# Fitting a nanobody to an archaeal ArsR-type protein

How can a binder cover oily side chains, pair with exposed backbone and accommodate charges of both signs, all on one surface? That is the problem posed by this site on an archaeal HTH arsR-type domain-containing protein, where leucines lie among glutamates and arginines across helices, strands and loops.

Target sequence: MLTLSFSTLPELARLLSLLGNEQRLAVLGAITVEEKYAREIAEELGISRPLAAIYLRQLEKLGLAEGASLTSDEPPYLRRYYRAVPFEVVLNLDVITSLKRSKDETG

Starting nanobody (VHH): QLQLVESGGGLVQAGGSLRLSCTASGSTGSMGWFRQGPGKEREFVAYIGRAGIVKFYADSVKGRFTISRDNAKNTLYLQMNSLKSEDTAVYYCAARTLSGGFSYVWGKGTRVTVSS

Structure prediction before any mutation:
């Protein structure tokens, strides 16, 4: 289990904003035990396939999910499986008060 | 055929600092640093997502090591401060490809020796 690290308040806020989406959290939860296609996740959660794919790509770009592309001689010729990156977030007042504000701030 | 080349290893006194670099031959997904000490198995050191926001560190290096990346240069960095003899190891760059399977692509490693 890996604990997320933050350097600044904007980084923390962006992560919490991305995680603060019920459907995106459900997508992440759906791939915690086993790897799944976007279609499987969409069916499991009752959401559209394009929306599931968007959430998975966001999680992958962020680094909380990993994708793998597998080829086939039959359609679909390329499928992408996803799995969650195991992680822990520790959030408390000590963490919040220890983080720097953005460098773009002026006094 | 993603290729990763590490640099920046060397001999350093305990308490000193080193900065490792890893240049990838192309774009990558998530990247990380691993290390293998004498007589030990390869162990996780640090991880960074493609966006540079999600970062993880092994407990043994938290507060002393900082991972970062420059996607414009396809380069991963590890700033190592307050080095200890226990940090002596071969350090490996690892990266996820954008089109491959779940396996990491690995560099050949760069040796770091911390003397007391």

Residues are numbered sequentially along each chain, without an antibody numbering scheme. Every verdict on binding here is computed from a predicted structure, so neither the structures nor the outcomes are measurements. Each step mutates the parent, meaning the best design so far, and is ranked against it.

## Aromatic contacts

What happens with Phe56Trp, at a binder ring that rests against the target's Leu2, Thr3, Leu4, Val85 and Phe87? Predicted binding is greatly reduced, and Phe56 stays. The variant cannot be placed reliably on the target, perhaps because this mostly nonpolar patch has no room for the larger indole.

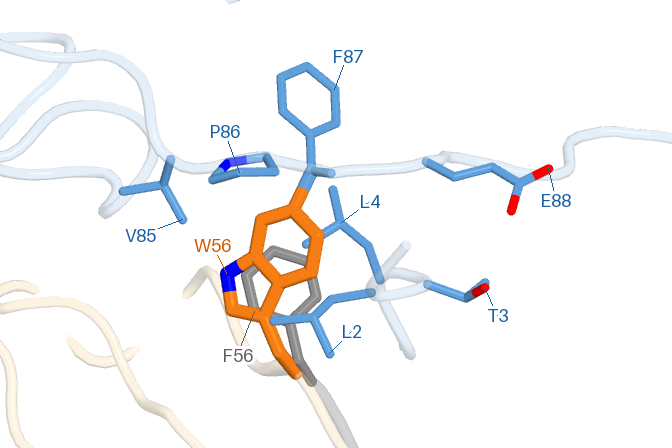
Phe56Trp is shown with the old side chain in gray, the new one in orange and target residues, including Leu2, Leu4, Val85 and Phe87, in blue. The close-ups each come from a single predicted structure, whose polar contacts are dashed; the text goes by what most predictions agree on, which may be fewer bonds.

The binder's Phe102 touches the target's Glu35, Gly67, Ala68, Tyr81 and Arg83, so how does Phe102Lys fare? It sharply reduces predicted binding, and the parent stands. No dependable complex emerges. Although lysine could in principle pair with the glutamate, it probably cannot replace a broad, flat ring.

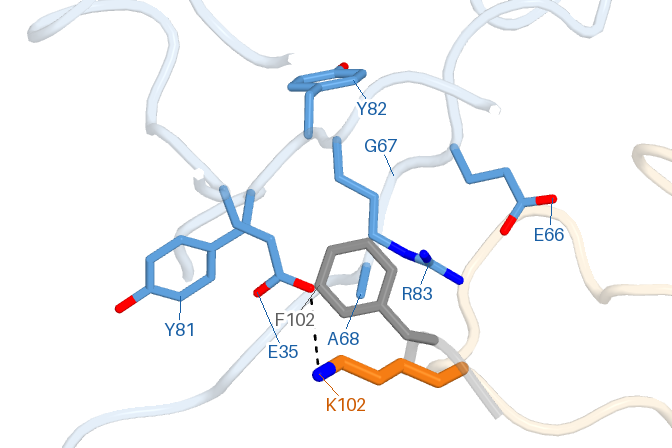
Phe102Lys appears beside target residues including Glu35, Ala68, Tyr81 and Arg83.

## The base of CDR3

What about Thr97Asp, in the binder's CDR3 loop, where threonine has no consistent contact with the target? Predicted binding is improved, and this variant becomes the parent. The aspartate makes no steady contact either, but the binder's Tyr104 gains a hydrogen bond to the target's Glu66. The effect may therefore be indirect, through the shape of the loop.

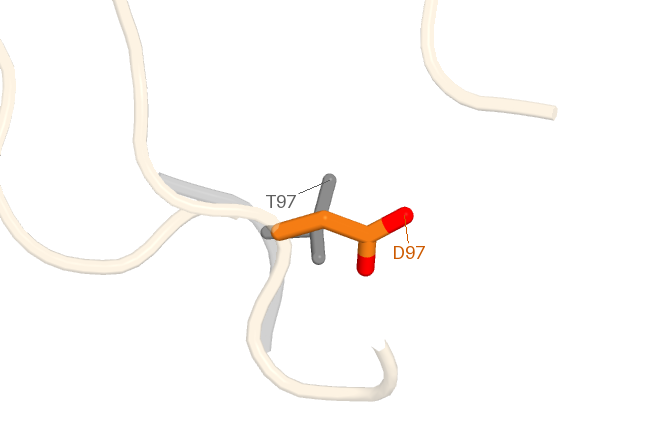
Thr97Asp is shown with no target residue near enough to draw.

Next door, the binder's Arg96 lies against the target's Glu66, forms a salt bridge with it and hydrogen-bonds to the backbone of target Gly67. What does Arg96Ser do? Predicted binding is much reduced, so arginine remains. The model finds no trustworthy arrangement, and serine, short and uncharged, presumably cannot reach those partners.

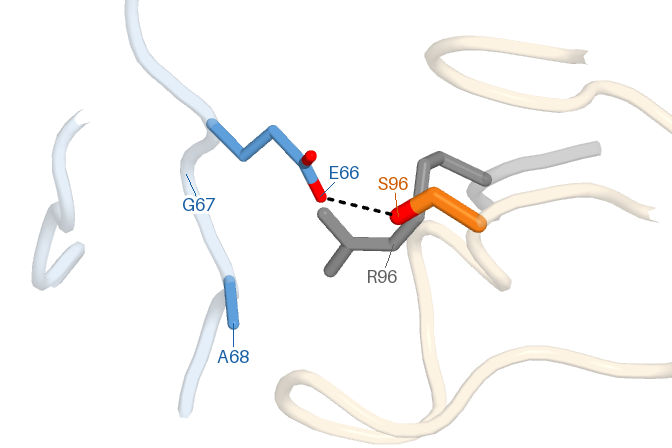
Arg96Ser is drawn with the target's Glu66, Gly67 and Ala68.

## Around the end of a target helix

The binder's Ser30 only grazes the target's Gly63, so what follows from Ser30Thr? The result is a large reduction in predicted binding, and serine is retained. With no reliable complex to inspect, the cause is uncertain, though even one extra methyl group might crowd this spot or distort the binder's loop.

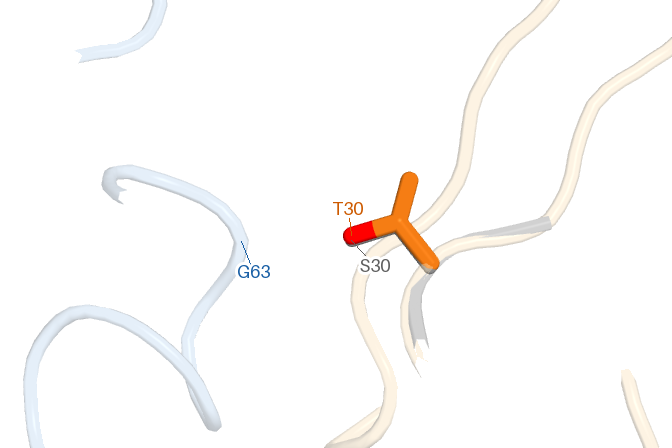
Ser30Thr sits beside the target's Gly63.

And Arg50Trp, where the binder's arginine shares a backbone-to-backbone hydrogen bond with the target's Lys61? This improves predicted binding, and Trp50 joins Asp97 in the parent. The backbone bond survives, and the indole now lies against Lys61, while the binder's Ala51 stops packing there. Binder Lys55 also gains a salt bridge to target Glu11, and binder Phe102 reaches target Leu70. A broad ring plausibly suits the hydrocarbon stem of lysine, though these other shifts may contribute.

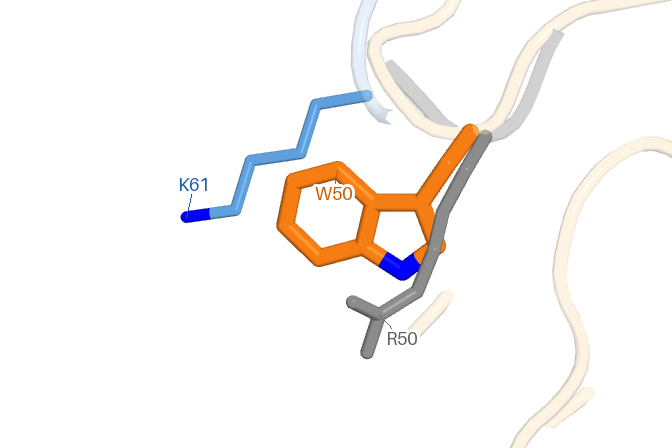
Arg50Trp is shown next to the target's Lys61.

## Side chains of CDR3 and CDR2

How does Tyr104Leu turn out, given the hydrogen bond from this binder tyrosine to the target's Glu66? Predicted binding is strongly reduced, and tyrosine keeps its place. Leucine finds no lasting contact, while the binder's Phe102 trades target Leu70 for Glu66 and Gly67. The tyrosine may help position the loop, beyond supplying a hydrogen bond.

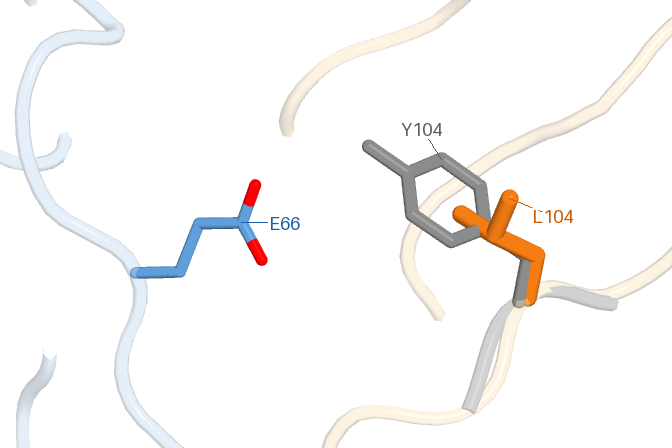
Tyr104Leu appears with the target's Glu66.

In CDR2, the binder's Ile53 leans on Arg14 and Leu15 of a target helix. What comes of Ile53Trp? A steep reduction in predicted binding leaves the parent as it is. The variant has no convincing placement, which suggests that tryptophan is too bulky for the space beside this helix.

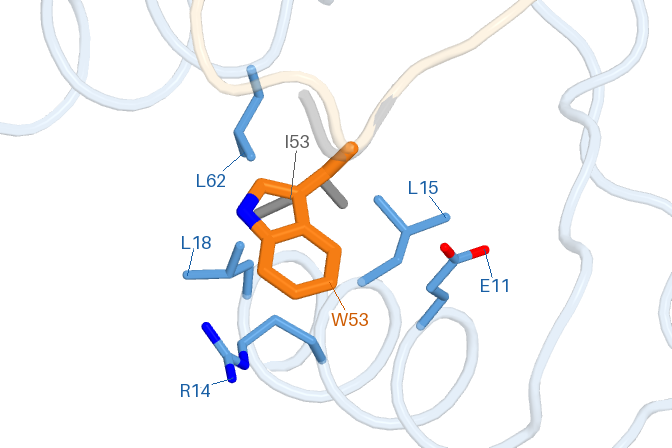
Ile53Trp is drawn among the target's Glu11, Arg14, Leu15, Leu18 and Leu62.

What should we expect from Ser103Gly, at a binder serine with no steady partner on the target? Predicted binding is improved, and the mutation is carried forward. Glycine just brushes the target's Arg83, and the hydrogen bond from binder Tyr104 to target Glu66 disappears, so that bond seems dispensable. These contacts do not explain the gain, although glycine's backbone freedom may help the loop settle.

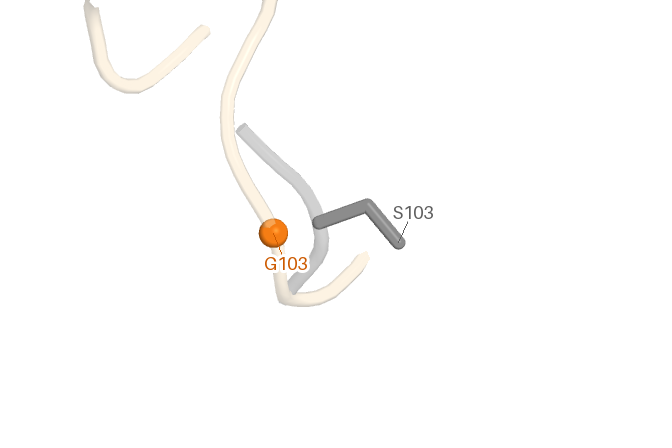
Ser103Gly is shown without target residues, none being close enough to draw.

The binder's Phe102 now meets the target's Glu35, Glu66, Ala68, Leu70, Tyr81 and Arg83. Where does Phe102Ser lead? Predicted binding is heavily reduced, and the ring stays. Serine manages only a faint touch on target Ala68, and binder Tyr47 no longer packs against target Gly63, although binder Tyr104 regains its hydrogen bond. Together with the lysine variant, this suggests a need for a large nonpolar surface here.

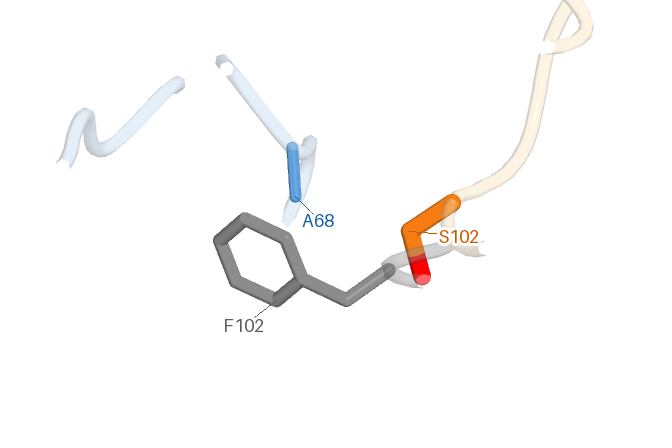
Phe102Ser is shown near the target's Ala68, with the old binder laid onto the new pose.

## The strand after CDR2

What is the effect of Val54Tyr, where the binder's valine nestles among the target's Leu4, Leu62 and Leu64? It greatly reduces predicted binding and is set aside. No binding arrangement is modelled with confidence. The leucines probably enclose a space that fits a small branched side chain better than a phenol ring.

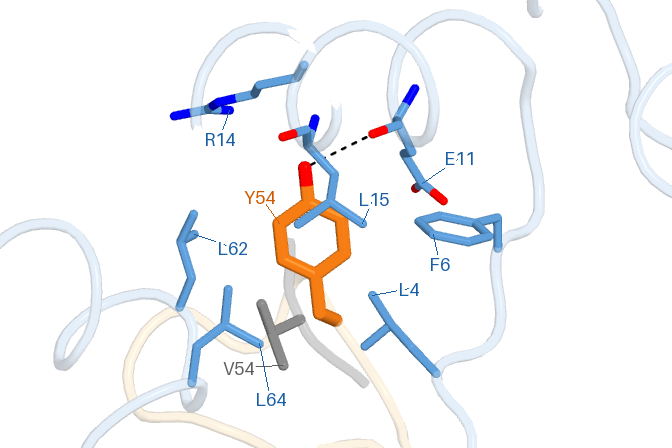
Val54Tyr appears among target residues including Leu4, Leu15, Leu62 and Leu64.

The binder's Lys55 pairs backbone to backbone with the target's Ser5 and forms a salt bridge to its Glu11. How does Lys55Leu compare? Predicted binding is reduced by a wide margin, so lysine remains. The complex becomes uncertain. Leucine could still offer the backbone bond, which points to the lost charge, or an oily group in a polar setting, as a likely cause.

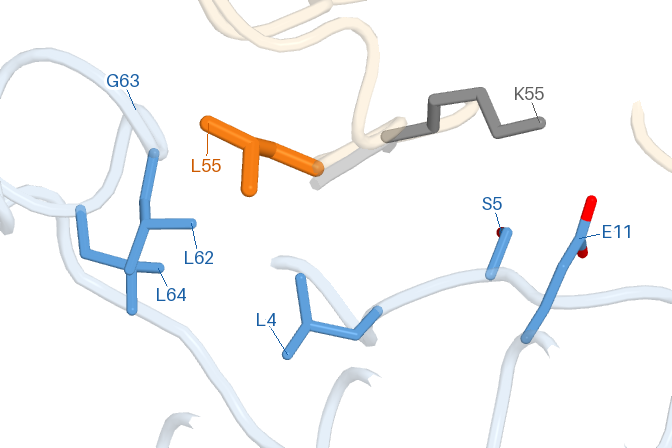
Lys55Leu is laid onto the parent's pose, near target residues including Ser5 and Glu11.

## CDR1, CDR2 and the target's helices

In the current parent, Ser30 lightly touches the target's Glu60 and Gly63. What does Ser30Glu bring? Predicted binding is severely reduced, and the parent is kept. No reliable placement is found. Repulsion from target Glu60 is possible, but neutral threonine also fares badly, making limited room or loop geometry the more general explanation.

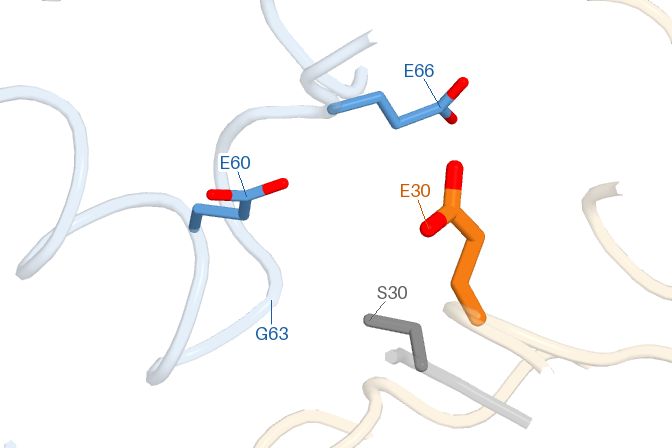
Ser30Glu is drawn with the target's Glu60, Gly63 and Glu66.

What if the step is Val54Glu, at the binder valine that contacts the target's Leu4, Leu62 and Leu64? The reduction in predicted binding is large, and valine stays. The model cannot settle on a complex. Burying a carboxylate among leucines is probably costly, and with the tyrosine result this argues for a side chain both compact and nonpolar.

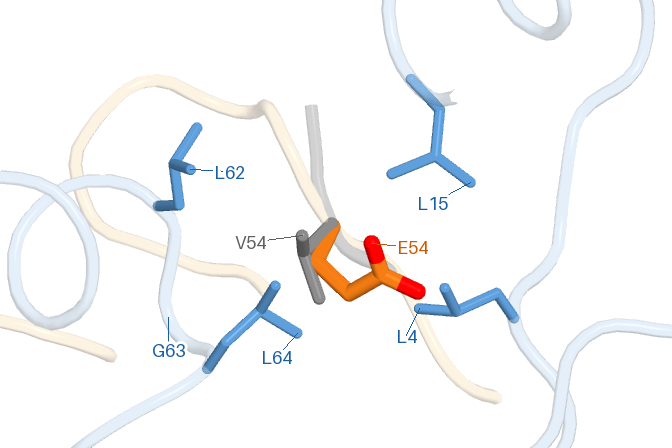
Val54Glu is laid onto the parent's pose, among target residues including Leu4, Leu62 and Leu64.

The binder's Ile53 now rests on the target's Arg14 and Leu18, so what happens with Ile53Glu? Predicted binding is reduced, and isoleucine is retained. Glutamate keeps both contacts and adds a salt bridge to Arg14. Elsewhere, binder Phe102 gains a backbone hydrogen bond to target Arg83, while binder Tyr47 loses its packing against target Gly63. The new salt bridge may not repay the cost of stripping water from a charge beside a leucine.

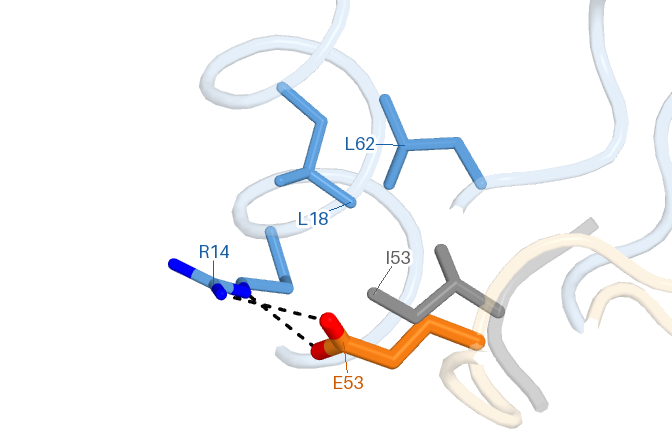
Ile53Glu sits beside the target's Arg14, Leu18 and Leu62.

How does Gly49Phe fare, where the binder's glycine skims the target's Lys61, Leu62 and Gly63? Predicted binding is sharply reduced, and the parent stands. The variant lacks a dependable fit. Neighboring binder residues hydrogen-bond to the target's backbone here, so a ring would probably wedge the chains apart.

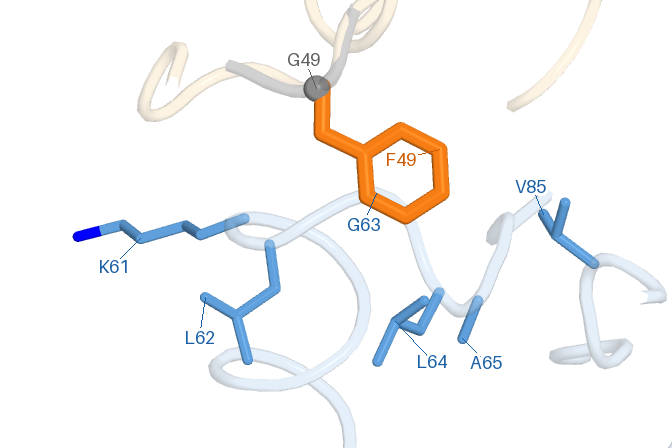
Gly49Phe is laid onto the parent's pose, near target residues including Lys61, Leu62 and Gly63.

## The whole interface

The best design carries Arg50Trp/Thr97Asp/Ser103Gly. Its predicted binding is greatly improved over the start, and its interface is modelled with confidence.

Its sequence is: QLQLVESGGGLVQAGGSLRLSCTASGSTGSMGWFRQGPGKEREFVAYIGWAGIVKFYADSVKGRFTISRDNAKNTLYLQMNSLKSEDTAVYYCAARDLSGGFGYVWGKGTRVTVSS

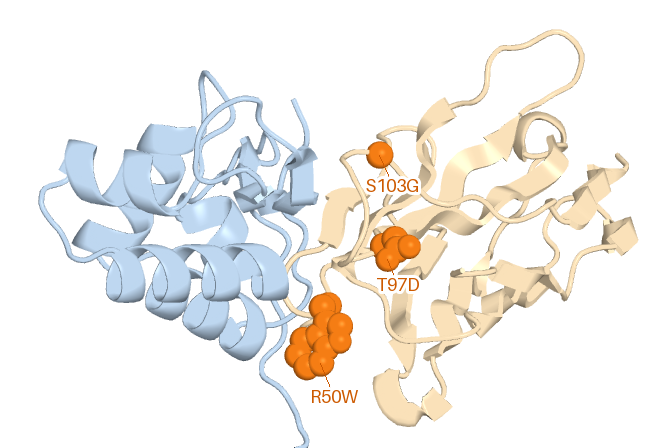
The whole complex shows the target in pale blue and the binder in pale orange, with the side chains changed by Arg50Trp/Thr97Asp/Ser103Gly as orange spheres.

So what does this target want? The predictions favor nonpolar side chains of closely matched size. The binder's Phe56 covers the target's Leu2, Leu4, Val85 and Phe87, its Val54 fits among the target's leucines, and its Ile53 meets the target helix at Arg14 and Leu18. Aromatic rings are also favored at binder position 102, across the target's strands, and at position 50, against target Lys61.

Around this packing, the predictions favor the binder's long, positive Lys55 and Arg96 facing target Glu11 and Glu66, with backbone pairing to target Ser5, Lys61 and Ser69. In CDR3 they prefer Asp97, Gly103 and Tyr104, possibly for the loop's shape. They argue against enlarging the binder's Ser30, Gly49, Ile53, Val54 or Phe56, and against putting charge at positions 53, 54 or 102, even where a salt bridge looks within reach.